# Tuning a minibinder against a DUF3467 domain-containing protein

The target was a DUF3467 domain-containing protein from Alphaproteobacteria.

Target sequence: MSESSKPGAADQVRAIEWREDSMSTQFANVVNVQGTREQVDLFFGTNRTWNLAETESVVVDLSNRVILTPLAAKRLHSVLGGVLTEYENRHGRLDLDA

Starting binder, 79 residues: MNELSEKVFEAVKPLLKQFKKVAKSLGRPDDEDLISVWLIPMRFEGEDVLLIIRYDAKKDEATLTWTVGGETKTRTVKL

Computed backbone of the complex, before any changes:
């Protein structure tokens, strides 16, 4: 039997390999975005409890920091915008004023 | 109600220097180009409030944008 998928050139399509065994999943409702000339940092976390009327400190549990180049951050912004536009087309507008 | 909206600003205003301090602690504290933006949903006097706090190191200013009762306001404070 011949190796029919080997036409004598390095033109064979390569499979995409996705490795998820070490991926964690976390909820976040607080975001801190920091930008400098060289990088954009995304910090994710949760706001546990805030009581401003009693002069308590703000308590945010930060769980993740992701560092992006400015170009990668700009591409993320574009892709996220597209996903949210499609979401709103299907499910109704998301209103940040609420 | 502009009254509740002003209460939110007055409660957050004294904390803005703390947000600056935290921003520098999390980032690179001597970077003059640092922009740090917090997005924090919370509650204030039984109302849902969204706080967006932007620190601009070049200007040494904090800008608070907050939404309560469907109304969004923005104020900038020199630090």
């Amino acid at each position: 039997m011949s190796e029919s998928s080997k036409p004598g050139a390095a033109d064979q399509v390569r499979a995409i390999e996705w490795r998820e065994d070490s991926m964690s999943t976390q909820f976040a409702n607080v975001v801190n975005v920091q930008g400098t000339r060289e990088q954009v940092d995304l910090f994710f976390g949760t706001n546990r409890t805030w009581n401003l009327a009693e002069t308590e400190s703000v308590v945010v549990d930060l769980s993740n920091r992701v560092i992006l180049t400015p170009l990668a951050a700009k591409r993320l912004h574009s892709v996220l915008g597209g996903v949210l536009t499609e979401y709103e087309n299907r499910h109704g507008r998301l209103d940040l004023d609420a | 109600m502009n009254e509740l909206s002003e209460k939110v600003f007055e409660a957050v205003k004294p904390l803005l220097k703390q947000f600056k301090k935290v921003a520098k602690s999390l980032g690179r504290p001597d970077d003059e180009d640092l922009i740090s933006v917090w997005l924090i949903p919370m509650r204030f006097e039984g109302e849902d409030v969204l706080l967006i706090i932007r620190y601009d190191a070049k200007k040494d200013e904090a800008t608070l944008t907050w939404t309560v009762g469907g109304e969004t306001k923005t104020r900038t404070v020199k630090l």

All structures and binding effects described here, however plausible, were computed rather than measured.

## Round 1

The first round combined L to F at position 15, W to M at position 38, R to F at position 43 and D to K at position 48. Predicted affinity was higher, and this variant became the current lead.

On the binder's helix, F15 lay against target E56, S57 and V58, whereas leucine had only grazed the target. In the first strand, F43 rested on target W50 and formed backbone hydrogen bonds with W50 and L52, plausibly extending the pairing between the chains. M38 kept tryptophan's contacts with target V30 and N32, while K48 hardly reached the target. No single replacement could be credited.

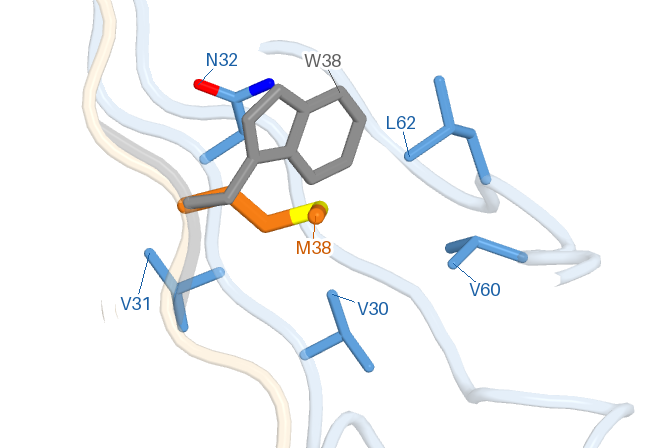
W to M at position 38 near target V30 and N32, with the old side chain gray, the new one orange and target residues blue. In every panel, a dashed line is a polar contact in that particular model; some don't hold up in repeat predictions, and the text doesn't count them.

## Round 2

M to A at position 42 was paired with F to Y at position 44, both in the first strand. The calculation favored the pair, which was carried forward.

A42 still touched target W50 and L52 but gave up T49, and Y44 kept the contacts with target L52 and A53. Binder F15 and F19 now both met target W50. The smaller alanine may have made room for these aromatic rings to gather.

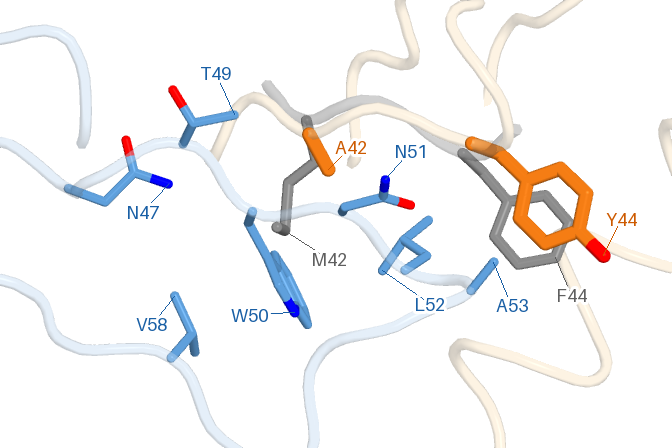
M to A at position 42 and F to Y at position 44, near target W50, L52 and A53.

## Round 3

V to F at position 37 came with L to W at position 51. The model judged this variant far less likely to bind, and it was dropped.

No reliable arrangement of the complex emerged. In the current lead, V37 paired its backbone with target V33, and L51, in the second strand, touched target W50. Either larger ring might have crowded its surroundings.

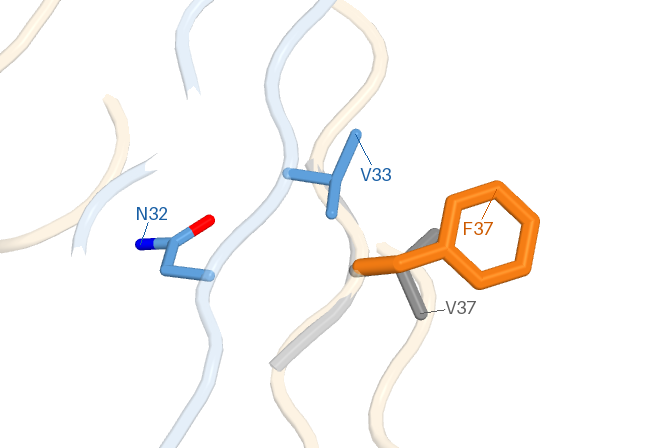
V to F at position 37, beside target N32 and V33.

## Round 4

This round made L to S at position 26, G to S at position 27, R to L at position 28 and I to W at position 40. The modelled interaction got weaker, so the current lead stayed.

At the helix's end, S26 gained hydrogen bonds to target Q34 and R65, while S27 remained peripheral. In the following loop, L28 removed a positive charge near target R65 but lost arginine's hydrogen bond to target Q39. Binder W40 reached target V58 and V60 at the expense of V30 and W50. The lost contacts may have outweighed the new ones.

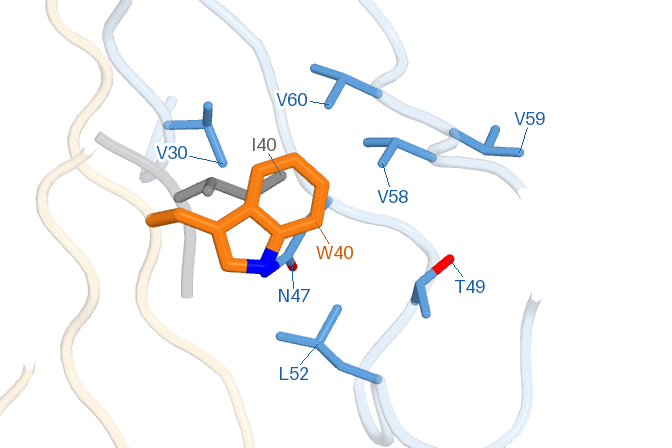
I to W at position 40, among target V30, N47, V58 and V60.

## Round 5

L to G at position 39 was tested alone. It was disfavored by the calculation and set aside.

Glycine preserved the first strand's backbone hydrogen bonding to target V31. Elsewhere, binder M38 regained contact with target V30, but binder F19 came away from target W50. The cost may therefore have been indirect, arising from rearranged neighbors.

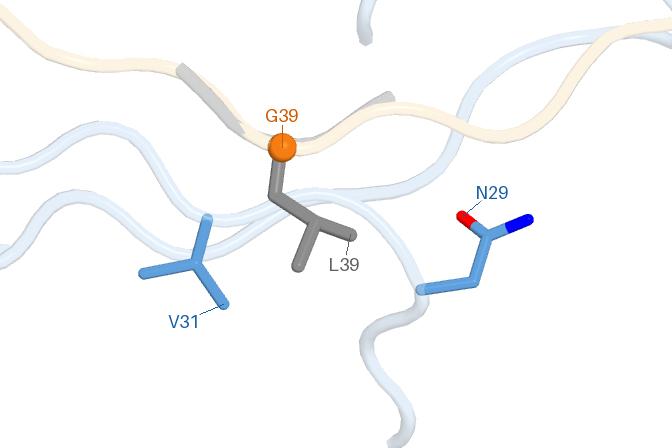
L to G at position 39, near target N29 and V31.

## Round 6

The replacements were F to Y at position 15, P to S at position 41, E to I at position 45 and L to V at position 50. Predicted affinity was far lower, leaving the current lead in place.

The model could not position this binder with confidence. Previously, F15 had touched target W50 and E56, and P41 had met target N29 and hydrogen-bonded through its backbone to N47. Binder E45 and L50 had made only marginal contact, which made positions 15 and 41 likelier, though unproven, causes.

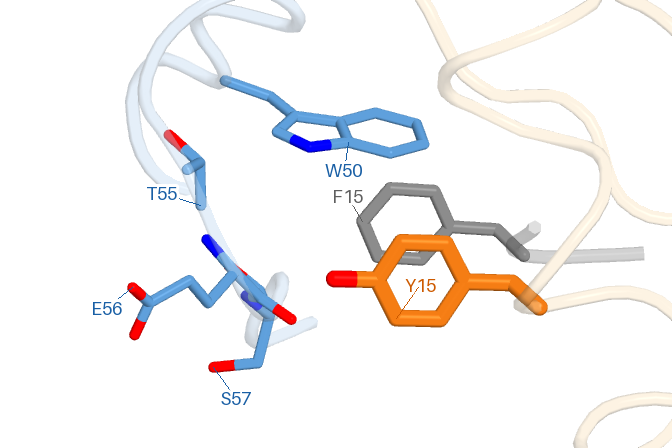
F to Y at position 15, overlaid on the earlier design's pose near target W50 and E56.

## Round 7

A to L at position 11 accompanied E to T at position 45. The variant was far inferior by the score and was discarded.

Again the binder's placement was uncertain. A11 on the helix had sat against target L52, while loop residue E45 had only brushed target A53. Leucine may have been too bulky for the space alanine occupied.

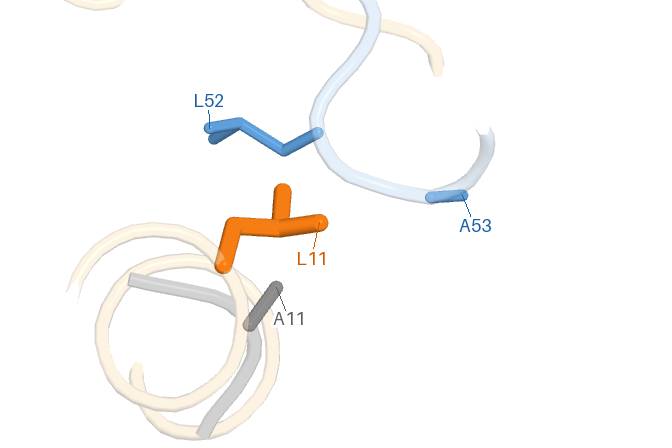
A to L at position 11, overlaid on the earlier design's pose near target L52 and A53.

## Round 8

S to D at position 36 left predicted affinity about the same, and the current lead was retained.

Serine in this first-strand position had hydrogen-bonded to target N32 and leaned against Q34. Aspartate bonded to both. Either short polar side chain seemed to suit these amides, with the extra bond perhaps offset by the cost of stripping water from a charge.

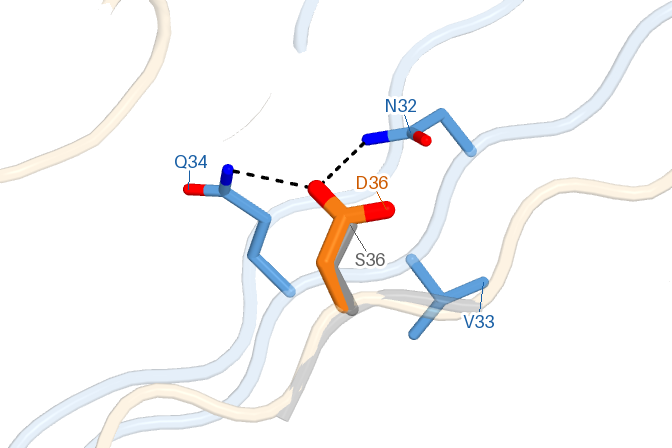
S to D at position 36, facing target N32 and Q34.

## Round 9

V to N at position 8 was combined with M to N at position 38. The result was less likely to bind, by the model, and was not kept.

N38 added a hydrogen bond to target N32, while N8 on the helix lost valine's faint contact with target L52. Binder R28 also moved off target Q39. Both replacements made nonpolar positions polar, which may have cost more than the new bond returned.

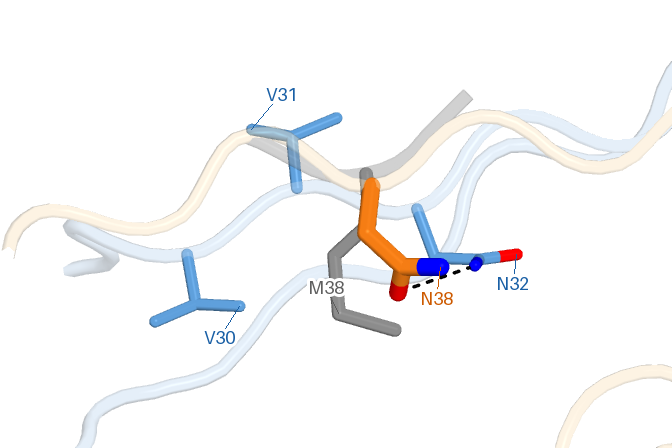
M to N at position 38, near target V30 and N32.

## Round 10

F to Y at position 19 and L to Y at position 50 were introduced together. The modelled interaction got stronger, making this the current lead.

Phenylalanine on the helix had rested against target W50, whereas Y19 hydrogen-bonded to target N32, presumably through its added hydroxyl. Binder M38 shifted from target N32 to V30. Y50, in the binder's second strand, made no lasting target contact. The new bond offered a plausible explanation, although it was not tested separately.

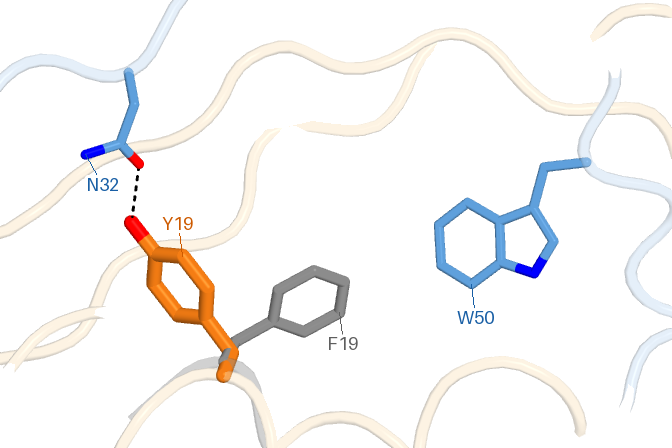
F to Y at position 19, with target N32 and W50.

## Round 11

S to G at position 36 came with G to P at position 70. The calculation disfavored them, and neither was adopted.

Without a side chain, G36 lost serine's hydrogen bonds to target N32 and Q34. Loop residue P70 merely skimmed target D97, as glycine had. The missing bonds fitted the decline, though proline could also have strained the loop.

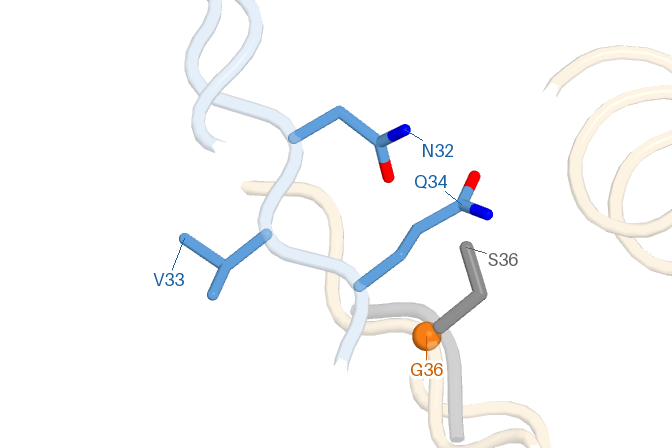
S to G at position 36, near target N32 and Q34.

## Round 12

L to V at position 34 was tried with V to F at position 37. Predicted affinity fell sharply, so the current lead stood.

F37 kept its backbone pairing with target V33, but the shorter V34, in the loop before the strand, no longer rested on target Q34. Between them, binder S36 lost its hydrogen bond to target N32, suggesting a disturbed fit along this stretch.

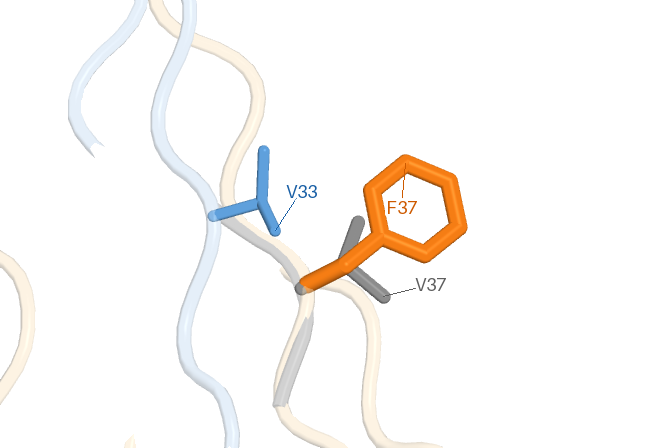
V to F at position 37, opposite target V33.

## Round 13

G to H at position 70 was about level with the current lead by the score and was not carried forward.

Where glycine had only grazed target D97, histidine lay against target A98 and paired with its backbone. That residue ends the target chain and is probably mobile, so holding it may have been worth little.

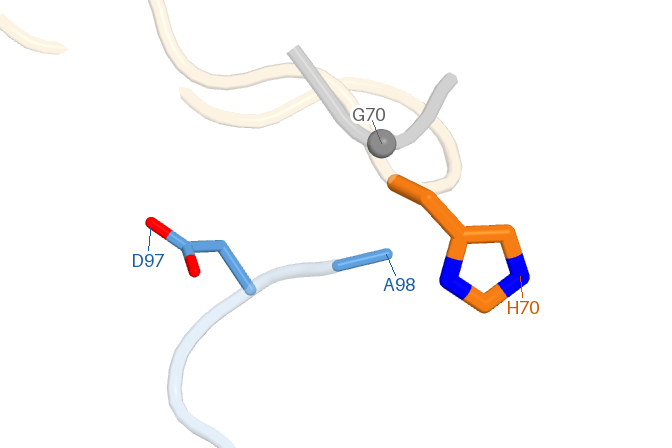
G to H at position 70, beside target D97 and A98.

## Round 14

S to V at position 36 was joined by V to F at position 37. The modelled interaction became much weaker, and the variant was rejected.

V36 touched target Q34 but could not reproduce serine's hydrogen bonds. F37 again maintained backbone pairing with target V33. All three variants carrying F37 had fared far worse in the predictions, implicating its bulk, although it never appeared alone.

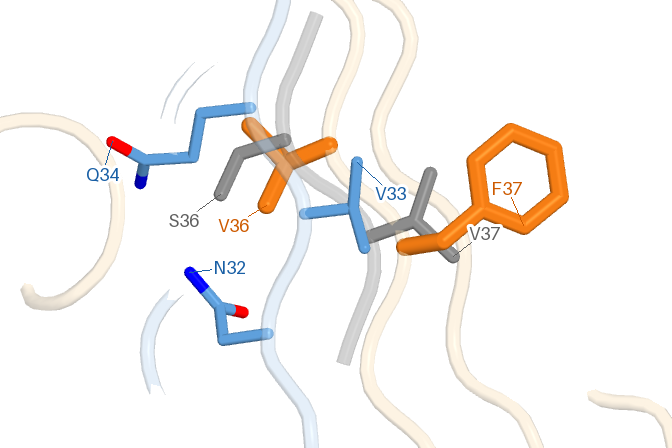
S to V at position 36 and V to F at position 37, along target N32, V33 and Q34.

## Round 15

L to G at position 39 was repeated, now with Y19 and Y50 in the binder. This time the calculation favored it, and it became the current lead.

Backbone pairing with target V31 persisted. Binder M38 added contact with target N32, K48 with target A98, and Y50 with target L96. The contact between binder F19 and target W50, lost in round 5, was no longer at stake. Removing leucine may have let the tyrosine-bearing binder settle closer, so its effect appeared to depend on its neighbors.

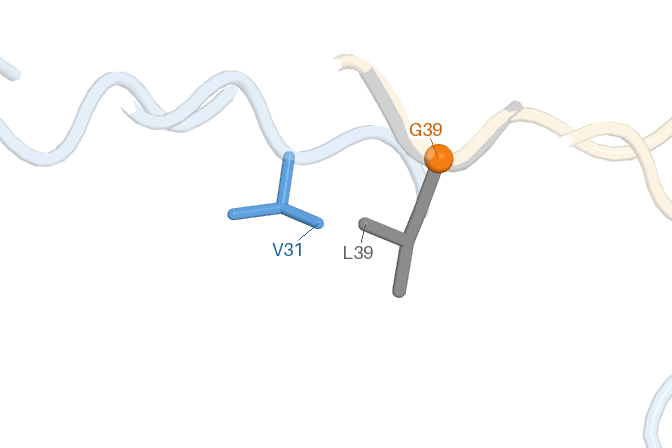
L to G at position 39, opposite target V31.

## Round 16

A to S at position 11 was paired with I to M at position 35. Predicted affinity was lower, and the current lead remained.

S11 still touched target L52 and added a hydrogen bond to its backbone. M35, at the start of the first strand, preserved the pairing with target G35. These contacts did not explain the decline.

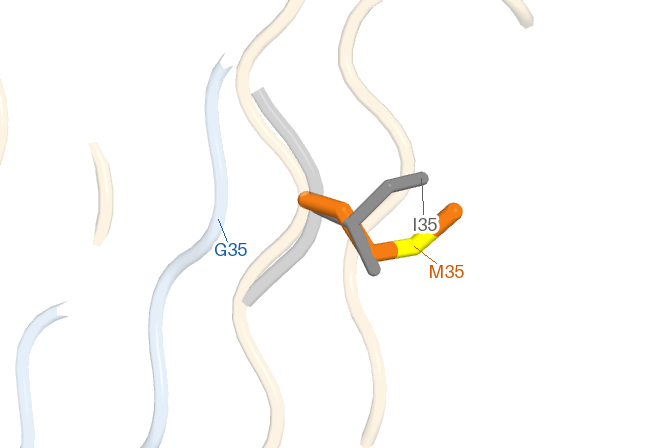
I to M at position 35, next to target G35.

## Round 17

P to F at position 41 and A to V at position 42 were made together. The model found the variant much less likely to bind, so both were dropped.

F41 kept the backbone hydrogen bond to target N47 but lost proline's contact with target N29. V42 touched target W50 and L52, as alanine had. Proline's rigid ring may have shaped this strand, consistent with round 6, though branching at position 42 could also have mattered.

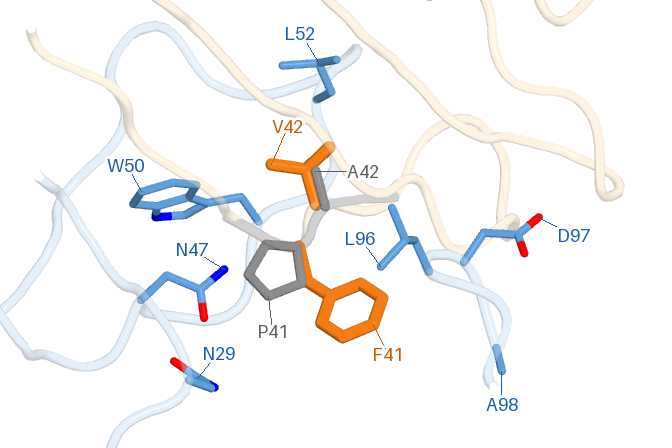
P to F at position 41 and A to V at position 42, near target N29, N47, W50 and L52.

## Round 18

This round combined A to L at position 11, F to H at position 15, D to P at position 31 and L to Q at position 51. It was far inferior by the score and was not adopted.

L11 still met target L52, but H15 lost target W50 and only brushed E56 and S57. Q51 largely withdrew from target W50 and L52. Loop residue P31 removed a negative charge near target E38 but lost contact with T36. Binder Y19 also lost its bond to target N32. Together, these changes suggested a loosened hydrophobic cluster.

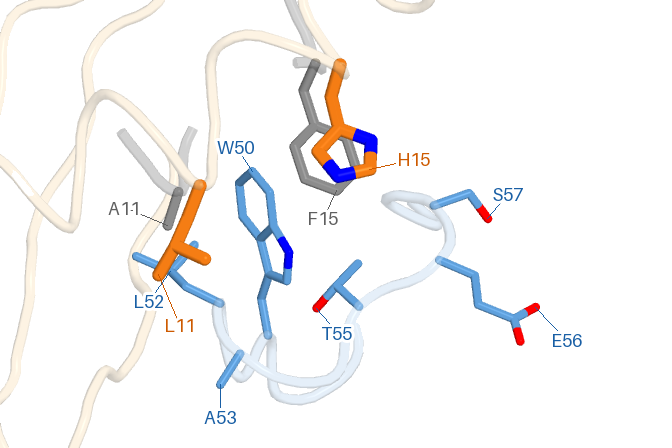
F to H at position 15 and A to L at position 11, near target W50, L52, E56 and S57.

## The best design and what this target wants

The best design came from round 15, retaining the replacements from rounds 1, 2 and 10. Its predicted affinity was far higher than the starting binder's, and its interface was modelled with confidence.

Final sequence: MNELSEKVFEAVKPFLKQYKKVAKSLGRPDDEDLISVMGIPAFYEGEKVYLIIRYDAKKDEATLTWTVGGETKTRTVKL

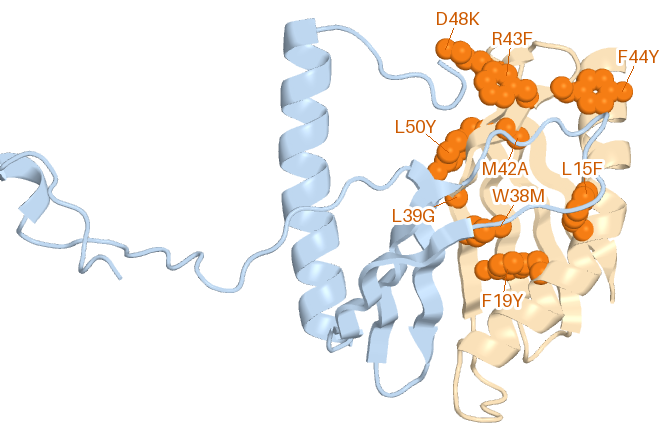
The whole final complex, with the target pale blue, the binder pale orange and side chains that differ from the start as orange spheres.

The predictions favored a binder strand whose backbone paired through positions 35, 37 and 39 with target G35, V33 and V31, and through position 43 with target W50 and L52. Along it, the best design kept valine at 37, isoleucine at 40 and rigid proline at 41. Glycine at 39 helped only once Y19 and Y50 were present.

Around target W50 and L52, the model preferred a close hydrophobic fit from the binder: small alanines at 11 and 42, aromatic rings at 15, 43 and 44, and leucine at 51. Target N32 and Q34 suited hydrogen-bonding partners, namely tyrosine at binder position 19 and serine or aspartate at 36.

The calculations argued against phenylalanine at 37, leucine at 11, replacing proline at 41 and removing the polar group at 36, although each was tested only alongside other replacements. Extra hydrogen bonds alone did not ensure higher predicted affinity, and variants that gave up the established hydrophobic fit were generally disfavored.